# Antibody Fv design against a bacterial superfamily II DNA helicase

Target, a bacterial superfamily II DNA helicase: MSDGQVFVIDRVVTKPGSARRFVDSYLAEYAPGARERGMTLRDVLVSPPIWFDDEVNTITITWTLPSVQAWWEMTWQGRPDPGLGEWWSRISDLVVERSRSFAAAAHDVDDLCDV

Starting Fv, each chain numbered sequentially: VH: EVQLVESGGGLVQPGGSLRLSCAASGFTSKYGIYNWVRQAPGKGLEWVGEIRILGPSYTTHYAESVKGRFTISRDDSKNSLYLQMNSLKTEDTAVYYCAREPLPSPFRISKESRESPWGQGTTVTVSS VL: DIVMTQTPLSLSVTPGQPASISCKSSQSLVDDWGEILFNWVLQKPGQSPQRLIYEASNRDSGVPDRFSGSGSGTDFTLKISRVEAEDVGVYYCMQYLAPSTFGQGTKLEIK

Predicted starting complex, target first:
């Protein structure tokens, strides 16, 4: 029985002392648009679980979408928006490296659409 | 192998209508961006419009010069796309190409679905 | 709409010499996960256009390794290390992050 859910995972290594500012900006500035595009915020995790002043932190943010179709619709709303690329460019002053990955439950993988 | 073939071009008078077809083979048309692009004699490429196919849903967008006159549609049973051109003007005279751009996707994708073919073109002449 | 600006619009090159074409977009063409939604398209004389380079830097099948693409964000470059007679044609940059747009084209000629 496919539950169809897919996950969008942001992994962000912040510059020393920048983790709280990054998280605050992400939640205030990025997240509202992400919700409007159909993503549901699941977790924001800080590793190590201390706001360092002079060391890096890794931030892991997980979003869910109810289906691959919802992922395509989210993607098409976001790609034309010039503000998304510009936001990531502006926030890069706080970031050492970042990546976004996509996931599904292992039992759903065989049932995902072939494009 | 993976191909797009346009058809339906011809000579038509100003104010007339014409329907172009874009037949796909060697892959499905369920996901991807399909563009209609035209080229007037001696000129560069001009984007006409697109259909962005997202499985059962899709969106269309058109160049301002053709908006309200041209409509892109799909027929999955024939693996084909159409460009309906109404209220044609002499400025619409061109070779019309269809082209596919695959959508980048982290999900399973066949080799054929990653191809980005252009058709050979079909000529539309609007002349009184 | 995303504006694509190519320079130069015309280029005349002695065979064996390098060529470089620049394309600038009015906004970043990188999506949330780092994909670059930017291609180079070549139309040789008397032929249909064909994709040459996809996602800024990847050569399509059958494209010689003397072609290379680079860039991210808003600034993109196509280089030909040694121009050959068969490279003649019009080179277009294009984006598909938003509704597709093309640059004006760069006509490459020999000599």
């Amino acid at each position: 029985m496919s539950d169809g859910q897919v996950f969008v995972i942001d992994r962000v290594v912040t510059k020393p002392g920048s983790a709280r500012r990054f998280v605050d900006s992400y939640l205030a500035e990025y997240a509202p648009g992400a919700r409007e595009r159909g993503m549901t915020l699941r977790d924001v995790l800080v590793s190590p679980p201390i706001w360092f002043d002079d060391e890096v932190n890794t931030i892991t943010i997980t979003w869910t979408l109810p289906s691959v179709q919802a992922w395509w619709e989210m993607t098409w709303q976001g790609r034309p928006d010039p503000g998304l690329g510009e936001w990531w460019s502006r926030i890069s002053d706080l970031v050492v490296e970042r990546s976004r990955s996509f996931a599904a439950a292992a039992h759903d993988v065989d049932d995902l659409c072939d494009v | 192998e993976v191909q797009l073939v346009e058809s339906g071009g011809g000579l038509v008078q100003p104010g007339g209508s014409l329907r172009l077809s874009c037949a796909a083979s060697g892959f499905t048309s369920k996901y991807g961006i399909y563009n209609w692009v035209r080229q007037a004699p001696g000129k560069g490429l001009e984007w006409v419009g697109e259909i962005r196919i997202l499985g059962p849903s899709y969106t269309t967008h058109y160049a301002e010069s053709v908006k309200g006159r041209f409509t892109i549609s799909r027929d999955d049973s024939k693996n084909s796309l159409y460009l309906q051109m109404n209220s044609l003007k002499t400025e619409d005279t061109a070779v019309y190409y269809c082209a596919r751009e695959p959508l980048p996707s982290p999900f399973r994708i066949s080799k054929e679905s990653r191809e980005s073919p252009w058709g050979q073109g079909t000529t539309v002449t609007v002349s009184s | 709409d995303i504006v694509m600006t190519q320079t130069p619009l015309s280029l005349s090159v002695t065979p064996g010499q390098p060529a470089s074409i620049s394309c600038k977009s009015s906004q970043s063409l990188v999506d949330d996960w780092g994909e670059i939604l930017f291609n180079w398209v070549l139309q040789k004389p008397g032929q249909s256009p064909q994709r040459l380079i996809y996602e800024a830097s990847n050569r399509d099948s059958g494209v010689p390794d003397r072609f290379s693409g680079s860039g991210s964000g808003t600034d993109f470059t196509l280089k030909i290390s040694r121009v050959e007679a068969e490279d003649v044609g019009v080179y277009y940059c294009m984006q598909y992050l938003a509704p597709s747009t093309f640059g004006q084209g760069t006509k490459l000629e020999i000599k």

All structures and outcomes described here are computed predictions, and none has been confirmed by experiment.

Step 1. Light-chain D32→Q, in CDR-L1, was computed to be unfavorable. The aspartate had formed a salt bridge with target R100 and hydrogen bonds with target Y30 and W88, whereas the variant could not be placed reliably. Glutamine can hydrogen-bond but is uncharged, which suggests that the negative charge mattered. The starting design remained the running best.

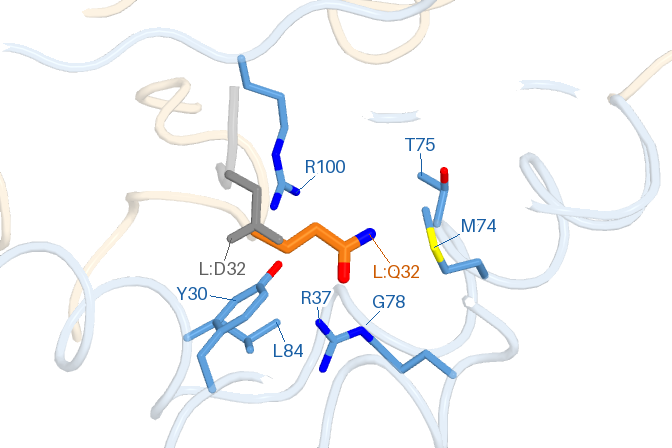
Light-chain D32→Q near target Y30, R37 and R100, with the old side chain gray, the new one orange and target residues blue. Only one of the repeated predictions is pictured each time, with dashes for its possible hydrogen bonds; the text counts only contacts that most of the models share.

Step 2. Heavy-chain K111→P, in CDR-H3, improved predicted binding and was carried forward. Neither residue made steady contact with the target, and heavy-chain S57 lost its hydrogen bond to target Q69, so the contacts do not explain the gain. Proline restricts the backbone and may have steadied the loop.

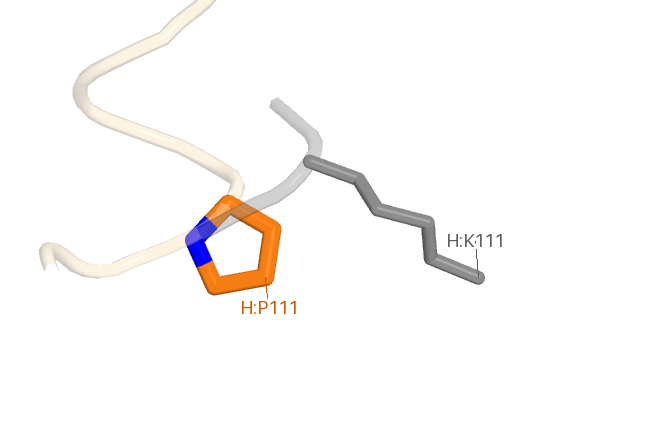
Heavy-chain K111→P, with no target residue close enough to draw.

Step 3. Heavy-chain S110→I, in CDR-H3, was predicted to be neutral and was not kept. The Fv adopted a different pose, but neither the small hydroxyl nor the larger hydrophobic side chain engaged the target consistently.

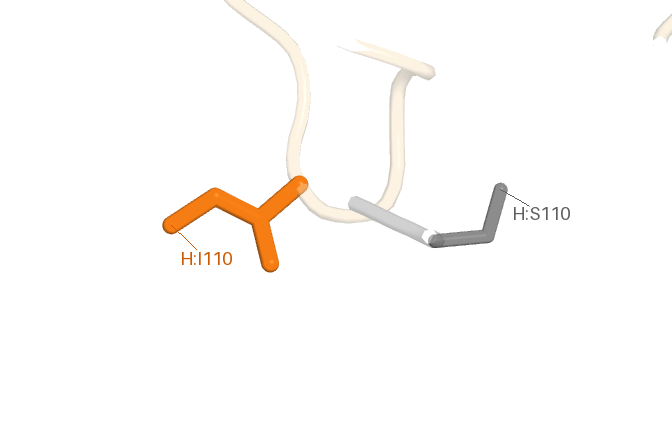
Heavy-chain S110→I, with the old binder laid onto the new pose and no target residue near enough to draw.

Step 4. With heavy-chain P106→D in CDR-H3 and light-chain W33→Y in CDR-L1, the modelled interaction got weaker, and both were dropped. Proline and tryptophan had each rested against target W71 and F102, with tryptophan also reaching R100 and S101. In a shifted pose, aspartate met target S101 and hydrogen-bonded to the F102 backbone, while tyrosine retained only R100. Heavy-chain contacts around target W72 and W76 were also rearranged. Lost nonpolar cover over W71 and F102 plausibly outweighed the new bond, though neither substitution was tested alone.

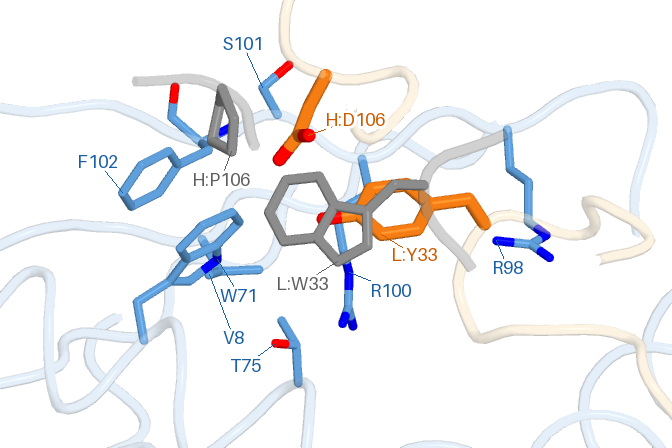
Light-chain W33→Y and heavy-chain P106→D beside target W71, R100, S101 and F102.

Step 5. The CDR-H3 pair heavy-chain F107→R and R108→Y left predicted binding essentially unchanged and was not adopted. F107 had lain against target V68, W71, W72 and F102, whereas arginine there found no steady partner. The new tyrosine, at a previously unengaged position, reached target V68, F102 and V115. One aromatic ring may have compensated for the other on this hydrophobic patch.

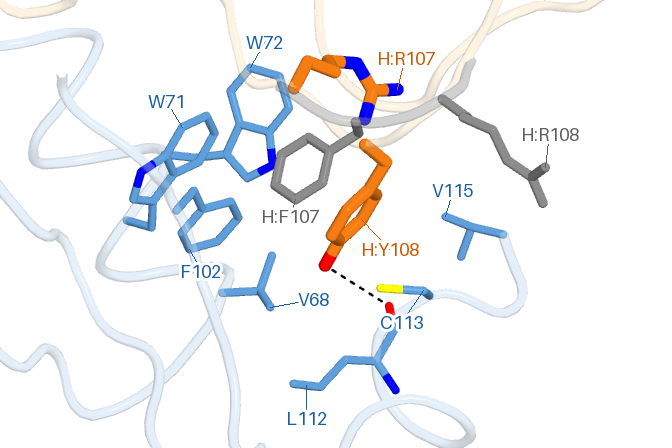
Heavy-chain F107→R and R108→Y near target V68, W71, F102 and V115, with the old binder laid onto the new pose.

Step 6. Heavy-chain R108→V was disfavored by the calculation, and the running best stood. Neither side chain held a steady target contact, leaving the loss without a direct explanation. A β-branched residue may suit this part of CDR-H3 less well than arginine or tyrosine.

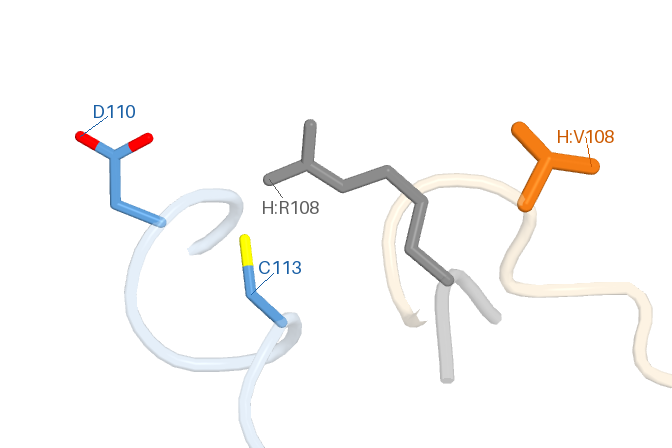
Heavy-chain R108→V near target D110 and C113.

Step 7. Heavy-chain L54→T in CDR-H2 and S105→V in CDR-H3 were together predicted to be neutral, and neither was retained. L54 had contacted target W76 and made a backbone hydrogen bond to target Q69. As the pose shifted, threonine met target W72 instead, while valine lost the serine's contact with that tryptophan. These changes do not readily explain why the outcome held level.

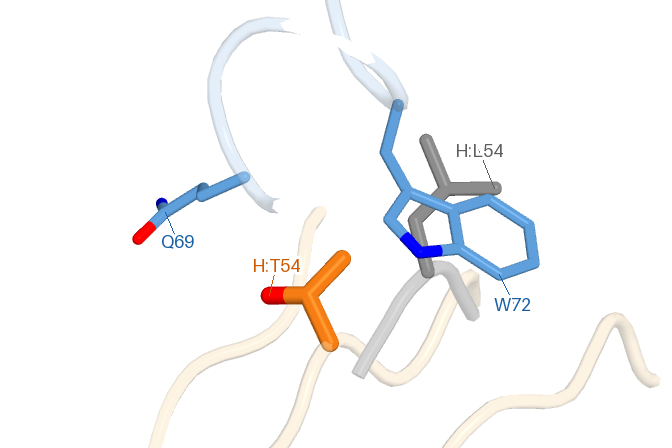
Heavy-chain L54→T near target Q69 and W72, with the old binder laid onto the new pose.

Step 8. Combining heavy-chain S110→T with light-chain D32→A sharply reduced predicted binding, so both were discarded. No dependable pose emerged. In the running best, S110 had no steady contact and D32 only grazed target L84, W88, R98 and R100. Taken with step 1, this points to the loss of a carboxylate near two arginines, although such light contacts hardly account for the size of the drop, and threonine may have contributed.

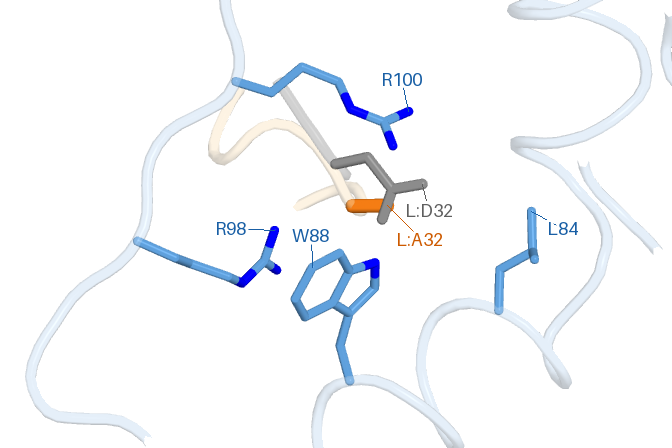
Light-chain D32→A near target L84, W88, R98 and R100, with the variant laid onto the earlier pose.

Step 9. Heavy-chain Y31→L in CDR-H1 and I109→L in CDR-H3 were computed to be strongly unfavorable and were left behind. Y31 had hydrogen-bonded to target Q69 and sat against target W72 and V115, and I109 had also touched V115. The variant's placement was uncertain. Leucine offers neither tyrosine's flat ring nor its hydroxyl, a plausible cost that cannot be separated from the altered branching at position 109.

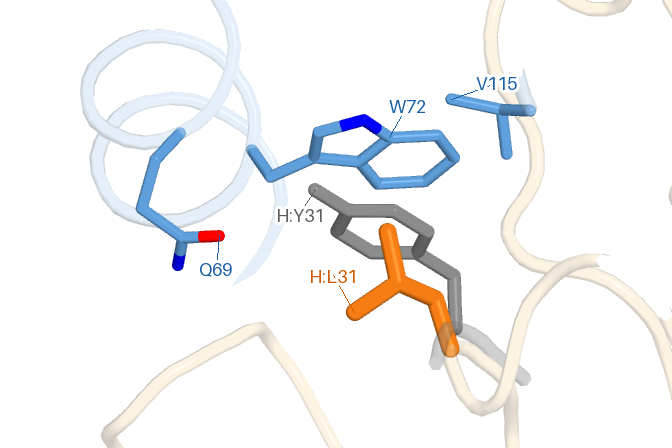
Heavy-chain Y31→L near target Q69, W72 and V115, with the variant laid onto the earlier pose.

Step 10. Heavy-chain Y31→W, L54→H and S110→D, one in each CDR, were predicted to be deleterious, leaving the running best unchanged. Y31 and L54 had both hydrogen-bonded to target Q69 while covering target W72 and W76, respectively, and S110 had been unengaged. The new complex was too uncertain to assign contacts. A bulkier ring at 31, greater polarity at 54 or the charge at 110 could each have been responsible.

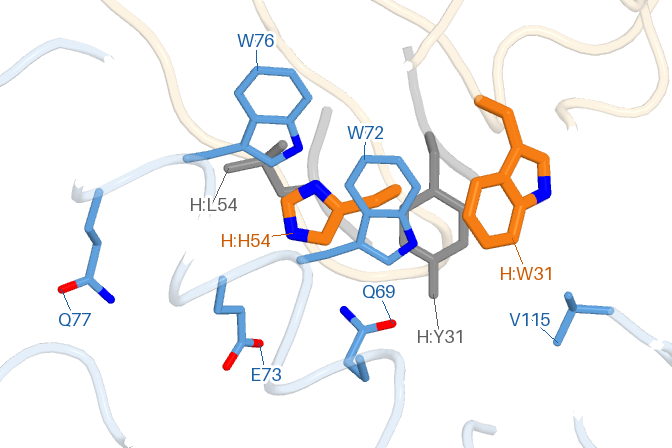
Heavy-chain L54→H and Y31→W beside target Q69, W72, W76 and V115.

Step 11. After light-chain W33→H and E35→D, both in CDR-L1, the modelled interaction got much stronger, making this the running best. Histidine kept the tryptophan's contacts with target W71, R100 and F102, gave up S101, and added M74 and T75. It also hydrogen-bonded to T75 and R100. Aspartate just brushed target R79, whereas glutamate had lacked a steady partner. Histidine's compact ring, with nitrogens able to donate or accept hydrogen bonds, seems suited to this partly polar site between helix and strand, but the gain belongs to the pair.

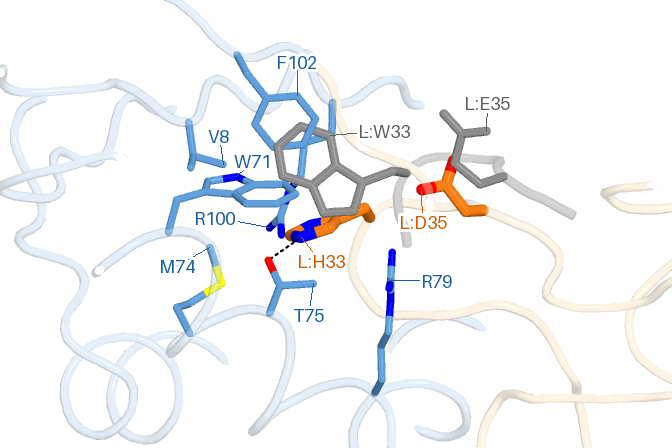
Light-chain W33→H and E35→D among target W71, M74, T75, R79, R100 and F102.

Step 12. Heavy-chain I33→T in CDR-H1, heavy-chain L103→P in CDR-H3 and light-chain F38→L in CDR-L1 made no appreciable difference to predicted binding and were not kept. Threonine only skimmed target W76, against which isoleucine had packed. Proline preserved the leucine's contact with target W72 but lost W76, and light-chain position 38 stayed unengaged. Thinner coverage of W76 was apparently tolerated or offset here.

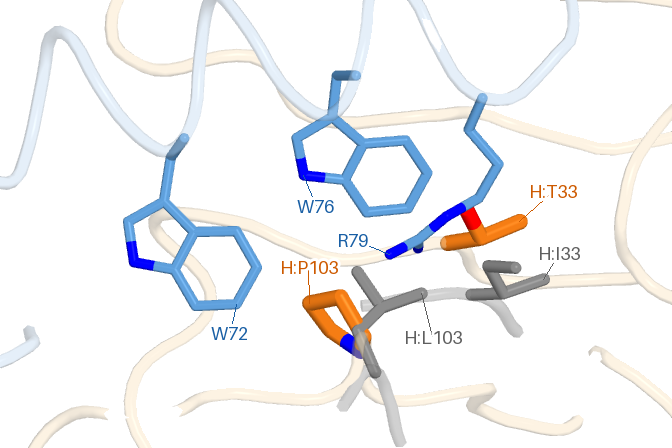
Heavy-chain L103→P and I33→T near target W72, W76 and R79.

Step 13. Heavy-chain L103→P and R108→Y, with the reversion light-chain H33→W, were heavily disfavored by the calculation and rejected. In the running best, L103 touched target W72 and W76, R108 now hydrogen-bonded to the backbone of target L112, and H33 bonded to target T75 and R100. The variant gave no trustworthy pose. Both heavy-chain substitutions had appeared in neutral combinations, casting suspicion on the loss of histidine, although the arginine's new bond may also have mattered.

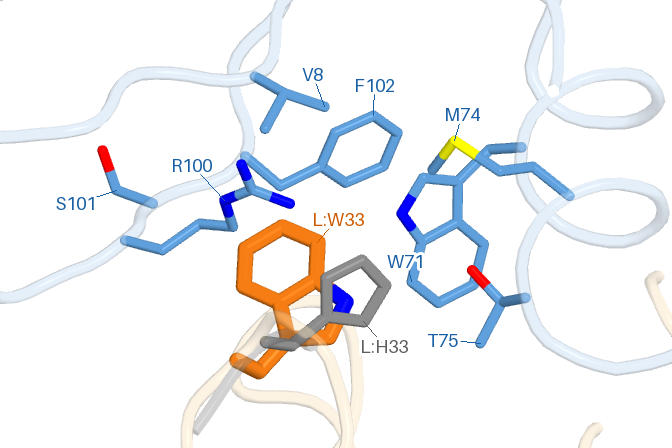
Light-chain H33→W among target W71, M74, T75, R100 and F102.

Step 14. Heavy-chain L103→P, with light-chain G34→L in CDR-L1 and A56→G in CDR-L2, was predicted to be beneficial, and all three were carried forward. This time proline retained contact with both target W72 and W76. Leucine lay against target strand residues R98 and S99, where glycine had scarcely reached R98, and position 56 remained out of steady contact. Elsewhere, hydrogen bonds appeared from the heavy-chain L54 backbone to target Q69 and from heavy-chain S105 to target D114, and light-chain D35 gained a salt bridge with target R79. The added leucine side chain may have helped seat the Fv, but no substitution was isolated.

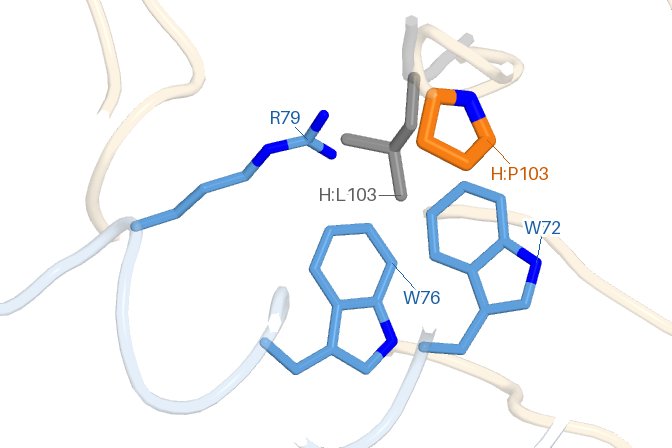
Heavy-chain L103→P beside target W72, W76 and R79.

The best design overall came from step 14 and carried heavy-chain L103→P and K111→P with light-chain W33→H, G34→L, E35→D and A56→G. Its predicted binding was greatly improved over the start, and its interface was modelled with confidence.

Final Fv: VH: EVQLVESGGGLVQPGGSLRLSCAASGFTSKYGIYNWVRQAPGKGLEWVGEIRILGPSYTTHYAESVKGRFTISRDDSKNSLYLQMNSLKTEDTAVYYCAREPPPSPFRISPESRESPWGQGTTVTVSS VL: DIVMTQTPLSLSVTPGQPASISCKSSQSLVDDHLDILFNWVLQKPGQSPQRLIYEGSNRDSGVPDRFSGSGSGTDFTLKISRVEAEDVGVYYCMQYLAPSTFGQGTKLEIK

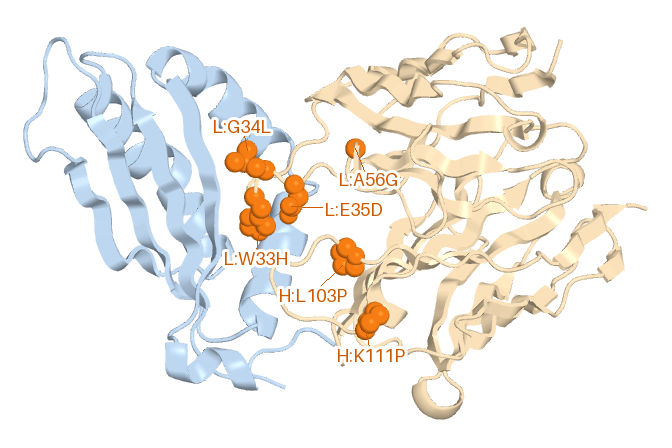
The final complex, with the target pale blue, the binder pale orange and side chains that differ from the start shown as orange spheres.

On the light chain, the predictions favor an acidic CDR-L1 facing the target's arginines: D32 pairing with target R37 and R100, and D31 and D35 with target R79. They favored histidine at light-chain 33, bridging target T75 and R100, and leucine at 34 against target R98 and S99, although each arrived with other substitutions.

On the heavy chain, they favor aromatic and nonpolar side chains over target W71, W72, W76 and F102, supplied by Y31, I33, L54, P103, P106 and F107. Hydrogen bonds complement that packing, from heavy-chain Y31 and the L54 backbone to target Q69, and from heavy-chain S105 and R108 to the target's C-terminal stretch. Proline is preferred at heavy-chain 111 despite making no steady contact.

The calculations argue against neutralizing light-chain D32 or placing valine at heavy-chain 108. On evidence from combined substitutions only, they also disfavor leucine or tryptophan at heavy-chain 31, aspartate at heavy-chain 106, and rings larger than histidine at light-chain 33.